# Side-chain changes in a minibinder against a DUF4406 domain-containing protein

The binder covers a largely helical surface of a DUF4406 domain-containing protein, where leucines and isoleucines lie among arginines and lysines, with loops at the edge.

Target sequence: MYRNNEHYPDPTFASAYAAIKKEIAQNNGETYMPWVYIASPLRGDIEGNIKRAKEYCHFAIKQNAVPMCPHIYFPLFFDDNAELERRIGLILGLQMLKRCKEMWVFGDRISKGMANEIKIAEKRKIPVRYFTSECVEVNTL

Starting binder, 89 residues: SEEEEKEKFVKQLEEMHEKLKNDPDFTEKLYKELDEKIEEYKDDPDMVLVLKTERDFIDFFLNIDKDDFEDFLSLAVGQFQDMLDDEAQ

Here is the predicted structure of the unmutated complex.
């Protein structure tokens, strides 16, 4: 359920995302947007990193891709940083990654968590592309 | 130490996974306890959600194949190491 109140963003990412998917389907009923996994920093400046991750997701949408970003999805549903919430996030993140056509890595550095995401993508033959925090594609970070 | 904390964390996850797969009496008792608590708290939707989520987590661990478990561990280790690095700042 998506509502504008104290526990949910306004407008929600999910609402904007659903609207974009609907518009694309209407404009080209046979066009498929690839799913891309968004790998970006979280720890450190968590609030700033989530804001940047939202910008990376907007960039992916503009590139005609469906962004799968755990850093954005899980705060919408989990207000508690309990161990259970963290484990669920890891399981869902893995399921997202396995279903993505590509992994897009954003930021000015690669954290240990991001490095492990990249290793998994490479093992699973998922193409990895790199972007600066300004969304400029580069060969590697 | 950070390396000692990482090794302890990994060991806990591996031991839980091994116990769930290799000790059916433990696993059966765990499911029974969770199902009993779900019935006990049936009028508390938030508690039921938590209990069902723990049950789903157990189901996931029982059914996860070797490659997925290794990837789950790798993701968990990376997240844990980033958390340790952040705490050191």
């Amino acid at each position: 359920m998506y509502r504008n109140n104290e526990h949910y963003p306004d407008p929600t990412f999910a609402s904007a995302y659903a609207a974009i998917k609907k518009e694309i389907a209407q404009n080209n009923g046979e066009t498929y947007m690839p799913w891309v996994y968004i790998a970006s920093p979280l720890r450190g400046d968590i609030e700033g990193n989530i804001k940047r991750a939202k910008e990376y997701c907007h960039f992916a949408i503009k590139q005609n891709a469906v962004p799968m970003c755990p850093h954005i999805y899980f705060p919408l549903f989990f207000d508690d940083n309990a161990e259970l919430e963290r484990r669920i996030g890891l399981i869902l993140g893995l399921q997202m990654l396995k279903r993505c056509k590509e992994m897009w890595v954003f930021g000015d550095r690669i954290s240990k968590g991001m490095a492990n995401e990249i290793k998994i993508a490479e093992k699973r033959k998922i193409p990895v592309r790199y972007f600066t925090s300004e969304c400029v594609e580069v060969n590697t970070l | 130490s950070e390396e000692e904390e990482k090794e302890k964390f990994v060991k806990q996850l591996e031991e839980m996974h091994e116990k769930l797969k290799n000790d059916p009496d433990f696993t059966e008792k765990l499911y029974k306890e969770l199902d009993e608590k779900i019935e006990e708290y049936k009028d508390d939707p938030d508690m039921v959600l938590v209990l069902k989520t723990e049950r789903d987590f157990i189901d996931f661990f029982l059914n996860i194949d070797k490659d997925d478990f290794e990837d789950f561990l790798s993701l968990a280790v990376g997240q844990f190491q980033d958390m340790l690095d952040d705490e050191a700042q």

All structures and binding outcomes are computed, and none has been tested experimentally. Each design is made from and compared with the running best, initially the starting binder. Changes always refer to binder residues and carry forward only where stated.

## 1. V50I+D82V

With V50I+D82V, predicted binding goes down. In helix 4, D82 hydrogen-bonds to target S111 and the backbone of K112 and G113, which a valine side chain cannot do. V50, in helix 3, only grazes target L84. The variant has no reliable placement, so blaming D82V is an inference.

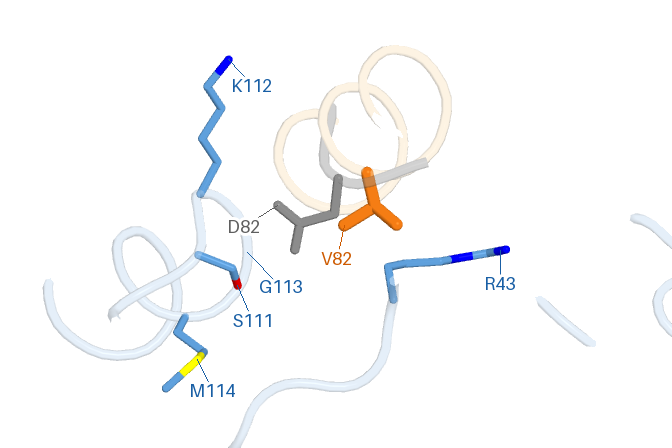
D82V beside target R43, S111, K112 and G113, with the old side chain gray, the new one orange and target residues blue. Only one of the repeated predictions is pictured each time, with dashes for its possible hydrogen bonds; the description keeps to bonds found in a majority of the models.

## 2. F9M+D68F+Q79H

The F9M+D68F+Q79H variant is predicted to bind far more weakly. D68 forms salt bridges with target K98 and R124, while F9 and Q79 meet target R86, Q79 through a hydrogen bond. No dependable complex emerges. Losing the D68 charge is a plausible cause, though no change is isolated.

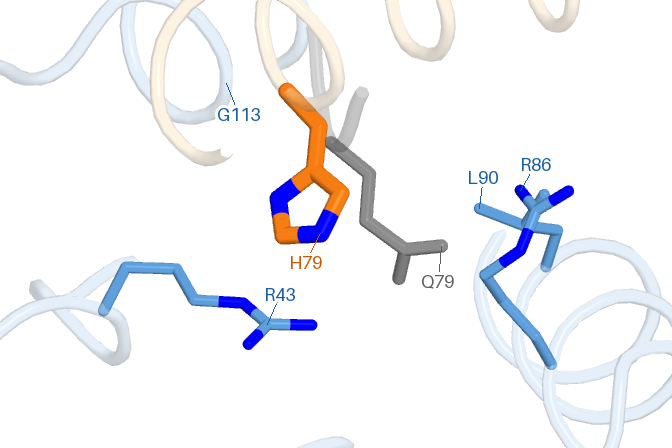
Q79H with target R43, R86 and L90.

## 3. F57Y+Q79D

For F57Y+Q79D, computed affinity improves on the running best. In helix 3, Y57 keeps the phenylalanine's contacts with target R87 and I91, adds L84 and I88, and hydrogen-bonds to R87. D79 replaces a neutral hydrogen bond with salt bridges to target R43 and R86. Both changes appear to suit this arginine-rich surface, and both carry forward.

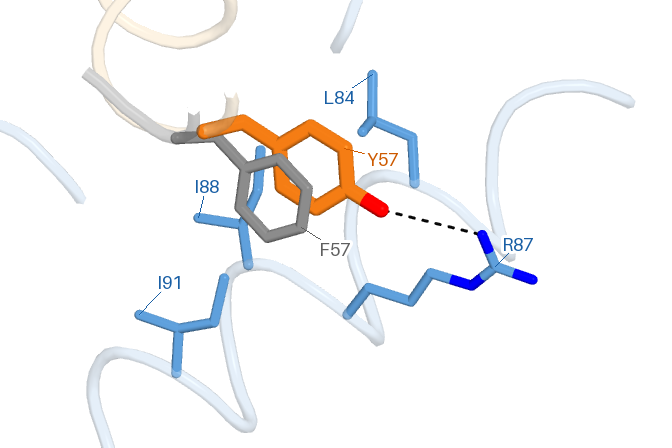
F57Y with target L84, R87, I88 and I91.

## 4. L30K+D82N

L30K+D82N is expected to lower affinity sharply. L30, in helix 2, merely brushes target Y2, and the variant cannot be placed with confidence. Asparagine keeps the size of D82 but not its charge, which the target's S111–G113 backbone may prefer. L30K could also disturb the binder's fold.

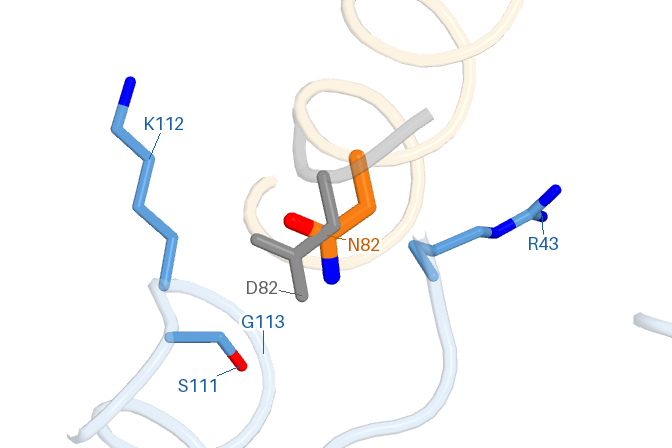
D82N with target R43, S111, K112 and G113.

## 5. L13Y+D68P

Variant L13Y+D68P is predicted to be strongly affinity-lowering. L13, in helix 1, rests against target R87, and tyrosine needs more room. Proline removes the charge that pairs D68 with target K98 and R124, and may distort helix 4. The binding mode becomes uncertain.

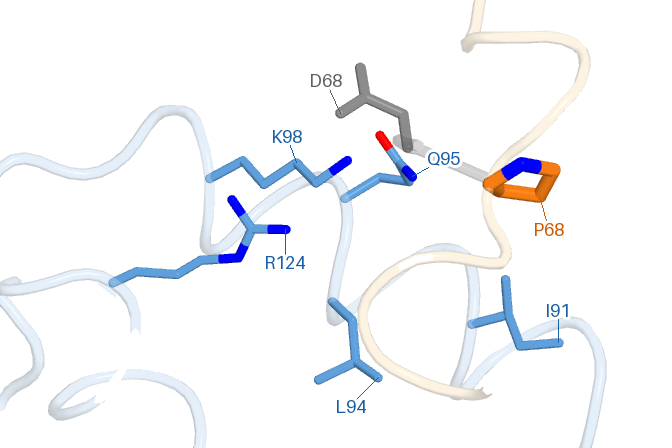
D68P with target L94, Q95, K98 and R124.

## 6. E33K+G78P

Introducing E33K+G78P greatly lowers predicted affinity. E33 hardly reaches target M1, and G78 only skims target K112, G113 and N116, so lost contacts explain little. No convincing complex forms, perhaps because proline disrupts helix 4 where it passes close to the target.

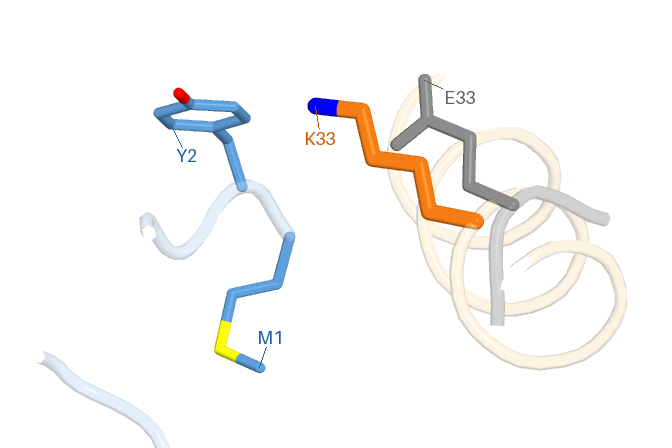
E33K with target M1 and Y2.

## 7. L51S+D56E+F72L

With L51S+D56E+F72L, modelled binding drops steeply and no clear arrangement remains. F72 lies against target R87, L90 and I91, a patch that leucine may fill less well. Serine shortens the side chain meeting target Y8, while glutamate lengthens the one meeting target Y17 and K21. Their effects cannot be separated.

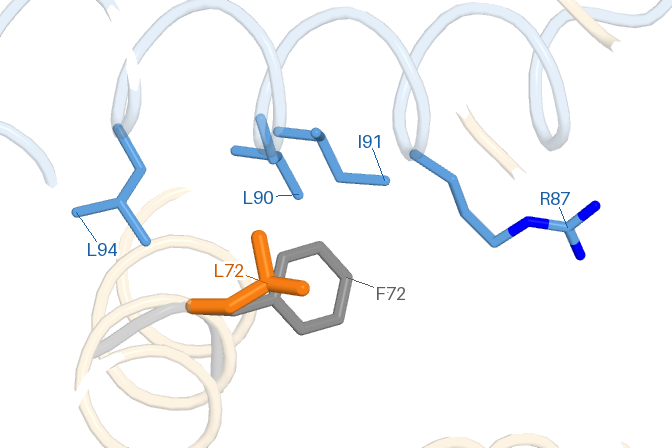
F72L with target R87, L90, I91 and L94.

## 8. F60Y+L75R

The F60Y+L75R variant is severely impaired in predicted binding. Beforehand, F60 touches target I91, and L75 sits among target L94, E117 and I120. The binder now docks differently, with Y60 against target F13 and R75 paired with target D10 but close to like-charged R99. The original, largely nonpolar patch probably disfavors these more polar side chains.

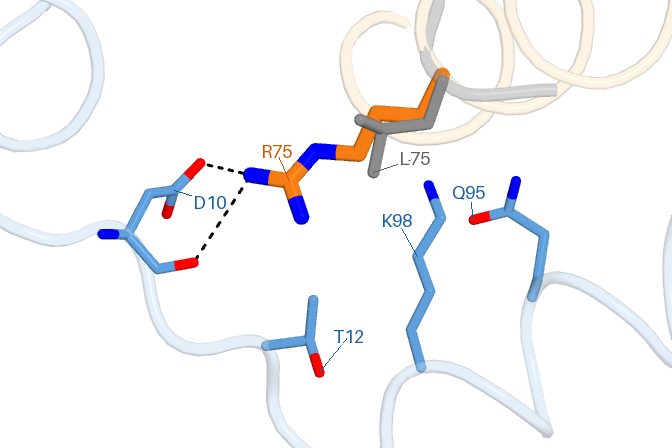
L75R with target D10, T12, Q95 and K98.

## 9. D67W+D79V

For D67W+D79V, computed affinity falls far below the running best. Valine cannot keep the salt bridges from D79 to target R43 and R86. Tryptophan adds bulk where D67 lies just within reach of target K123 and R124. With no trustworthy complex, the lost bridges are a likely but unproven cause.

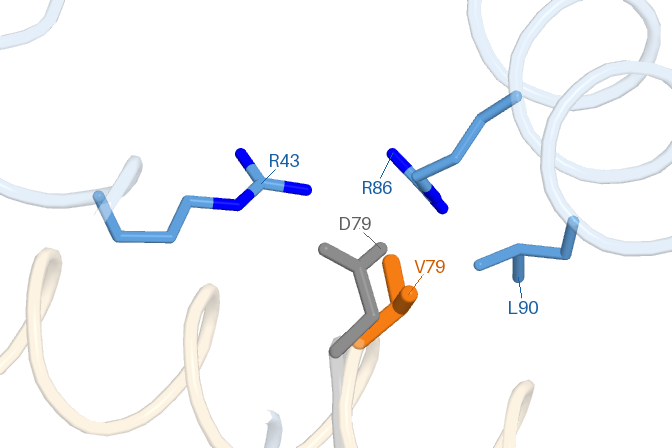
D79V with target R43, R86 and L90.

## 10. E33D+D79A+D82P

E33D+D79A+D82P is expected to weaken binding greatly. E33D is a conservative, peripheral change. The others remove the carboxylates that engage target R43, R86 and the S111–G113 segment, and proline may also bend helix 4. Together these probably explain why the binder finds no settled position.

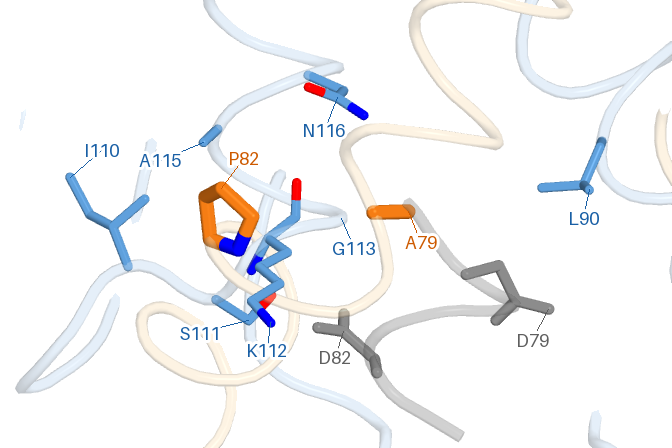
D82P and D79A with target L90, S111, K112, G113 and N116.

## 11. L30I+Y57R

Variant L30I+Y57R is predicted to lose much affinity. The binder relocates: R57 meets target G89, L92 and M96, and the formerly peripheral position 30 reaches target F77. Arginine plausibly fits poorly in the tyrosine's site, among nonpolar side chains and beside positively charged target R87.

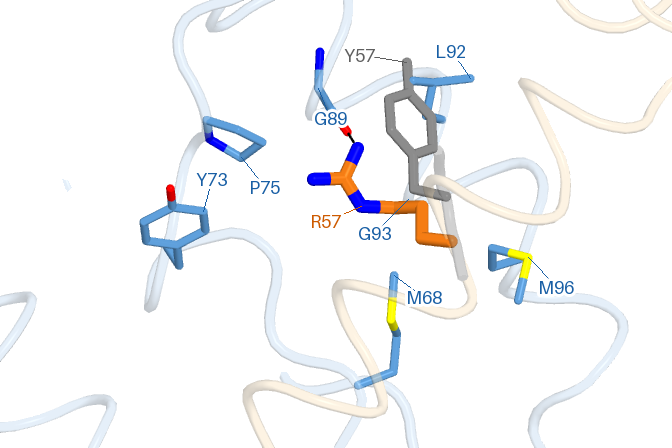
Y57R with target G89, L92 and M96.

## 12. Y57L+D67S

Introducing Y57L+D67S lowers predicted affinity. The binder shifts, and L57 touches target I88 and L92 but loses L84, I91 and the hydrogen bond to R87. S67 stays as marginal as D67. Nonpolar character alone thus seems insufficient at position 57.

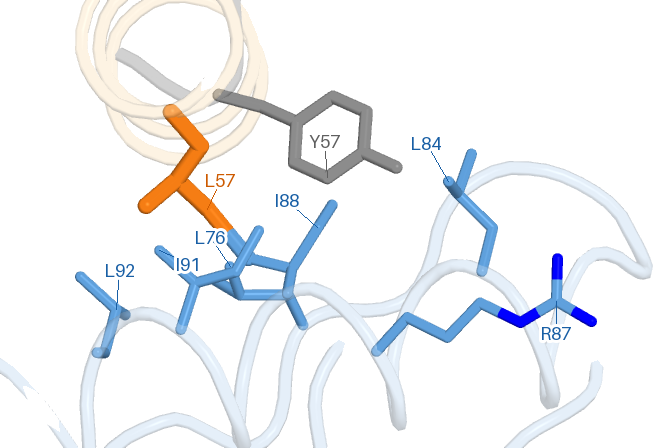
Y57L with target L84, R87, I88, I91 and L92.

## 13. D56L+S74L+F80L

With D56L+S74L+F80L, predicted binding rises substantially. L74 keeps the backbone hydrogen bond to target N116 and adds packing against N116 and I120, plausibly covering more nonpolar surface than serine. L56 gives up target Y17 and K21 for a light touch on I88, and position 80 has no lasting contact before or after.

Elsewhere, binder D68 gains a hydrogen bond to target Q95, while binder D85 loses its salt bridge to target K112. Credit cannot be divided, and all three changes carry forward.

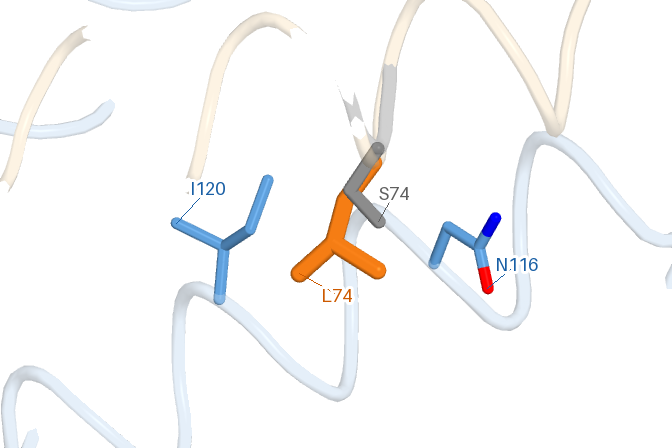
S74L with target N116 and I120.

## 14. T53V+E54I+V77H

The T53V+E54I+V77H variant is predicted to bind much less well. V53 moves from target L84 to F78 and I88, I54 stays against L84, and H77 only grazes target K112 and N116. Binder F60 loses target I88, and binder D68 loses target L94 and Q95. These small rearrangements do not readily explain so large a decline.

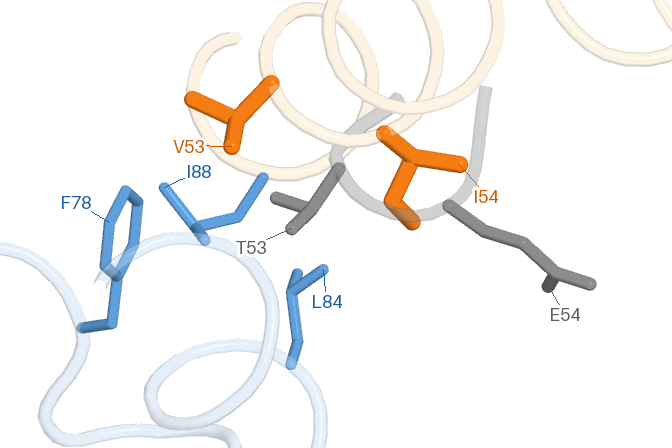
T53V and E54I with target F78, L84 and I88.

## 15. Y57H+G78Y+D86L

For Y57H+G78Y+D86L, computed affinity declines steeply. The binder adopts another orientation, with H57 leaving target R87, I88 and I91 for Y17, I20, Y73 and M96. Y78 meets target Y8, and L86 moves from near target R43 to N116, K119 and I120. Tyrosine may not fit where glycine sat, and histidine may fill the Y57 site poorly.

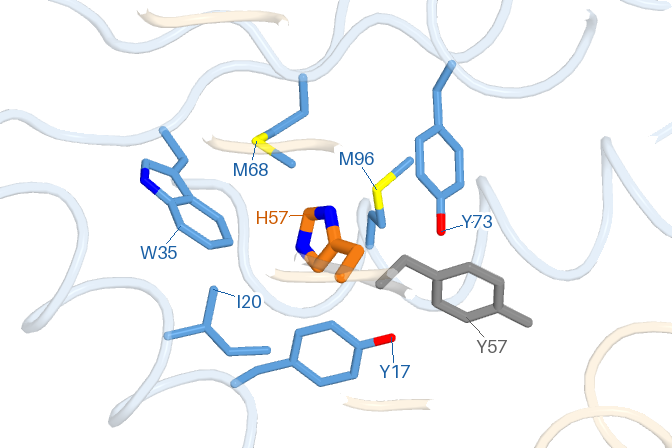
Y57H with target Y17, I20, Y73 and M96.

## 16. L75I+D79N

L75I+D79N is expected to lower affinity. I75 keeps target L90 and I120 and trades E117 for L94. N79 hydrogen-bonds to target R86 but forms no salt bridge with it or R43. Since asparagine nearly matches aspartate in shape, this suggests that charge matters here, although L75I may contribute.

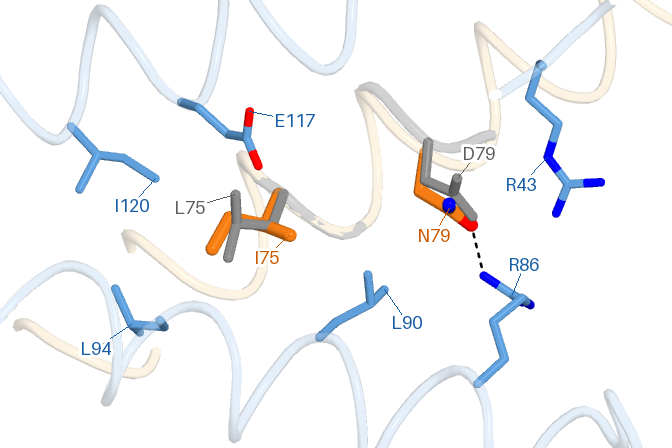
L75I and D79N with target R43, R86, L90, L94, E117 and I120.

## 17. L49H+M83K

Variant L49H+M83K is predicted to be affinity-enhancing. Position 49, in helix 3, makes no persistent target contact with either residue, and K83 lies against target R43 as methionine did. Binder L56 and D86 settle against target I88 and G44, respectively, while Y57 loses target I91. The contacts offer no clear reason for the gain. Both changes carry forward.

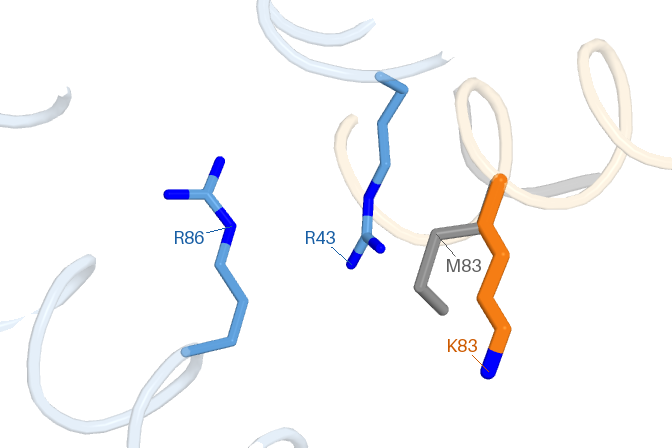
M83K with target R43 and R86.

## The resulting binder

Design 17 is the best overall, combining L49H+D56L+F57Y+S74L+Q79D+F80L+M83K. Its modelled interface is confident, and it is predicted to bind far better than the starting binder.

Final sequence: SEEEEKEKFVKQLEEMHEKLKNDPDFTEKLYKELDEKIEEYKDDPDMVHVLKTERLYIDFFLNIDKDDFEDFLLLAVGDLQDKLDDEAQ

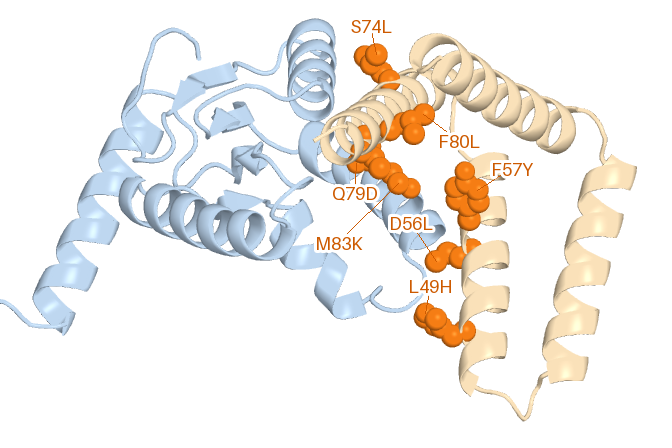
The final complex, with the target pale blue, the binder pale orange and side chains that differ from the start as orange spheres.

## What the predictions favor

The predictions favor a nonpolar core on binder helices 3 and 4, bordered by acidic residues, although every position was varied in combination with others. Binder L56, F60, F72, L74 and L75 cover target I88, L90, I91, L92 and I120. Position 57 does best with tyrosine, whose ring lies against target L84 and I88 and which hydrogen-bonds to R87.

Around this core, binder D68 and the unvaried D71 pair with target K98, K123 and R124. Binder D79 bridges target R43 and R86, and binder D82 hydrogen-bonds to the target's S111–G113 segment.

The predictions argue against removing the charge at binder positions 68, 79 or 82, placing arginine at 57 or 75, and shrinking the aromatic side chains at 57 or 72. They also disfavor replacing G78 with a larger residue or introducing proline into helix 4.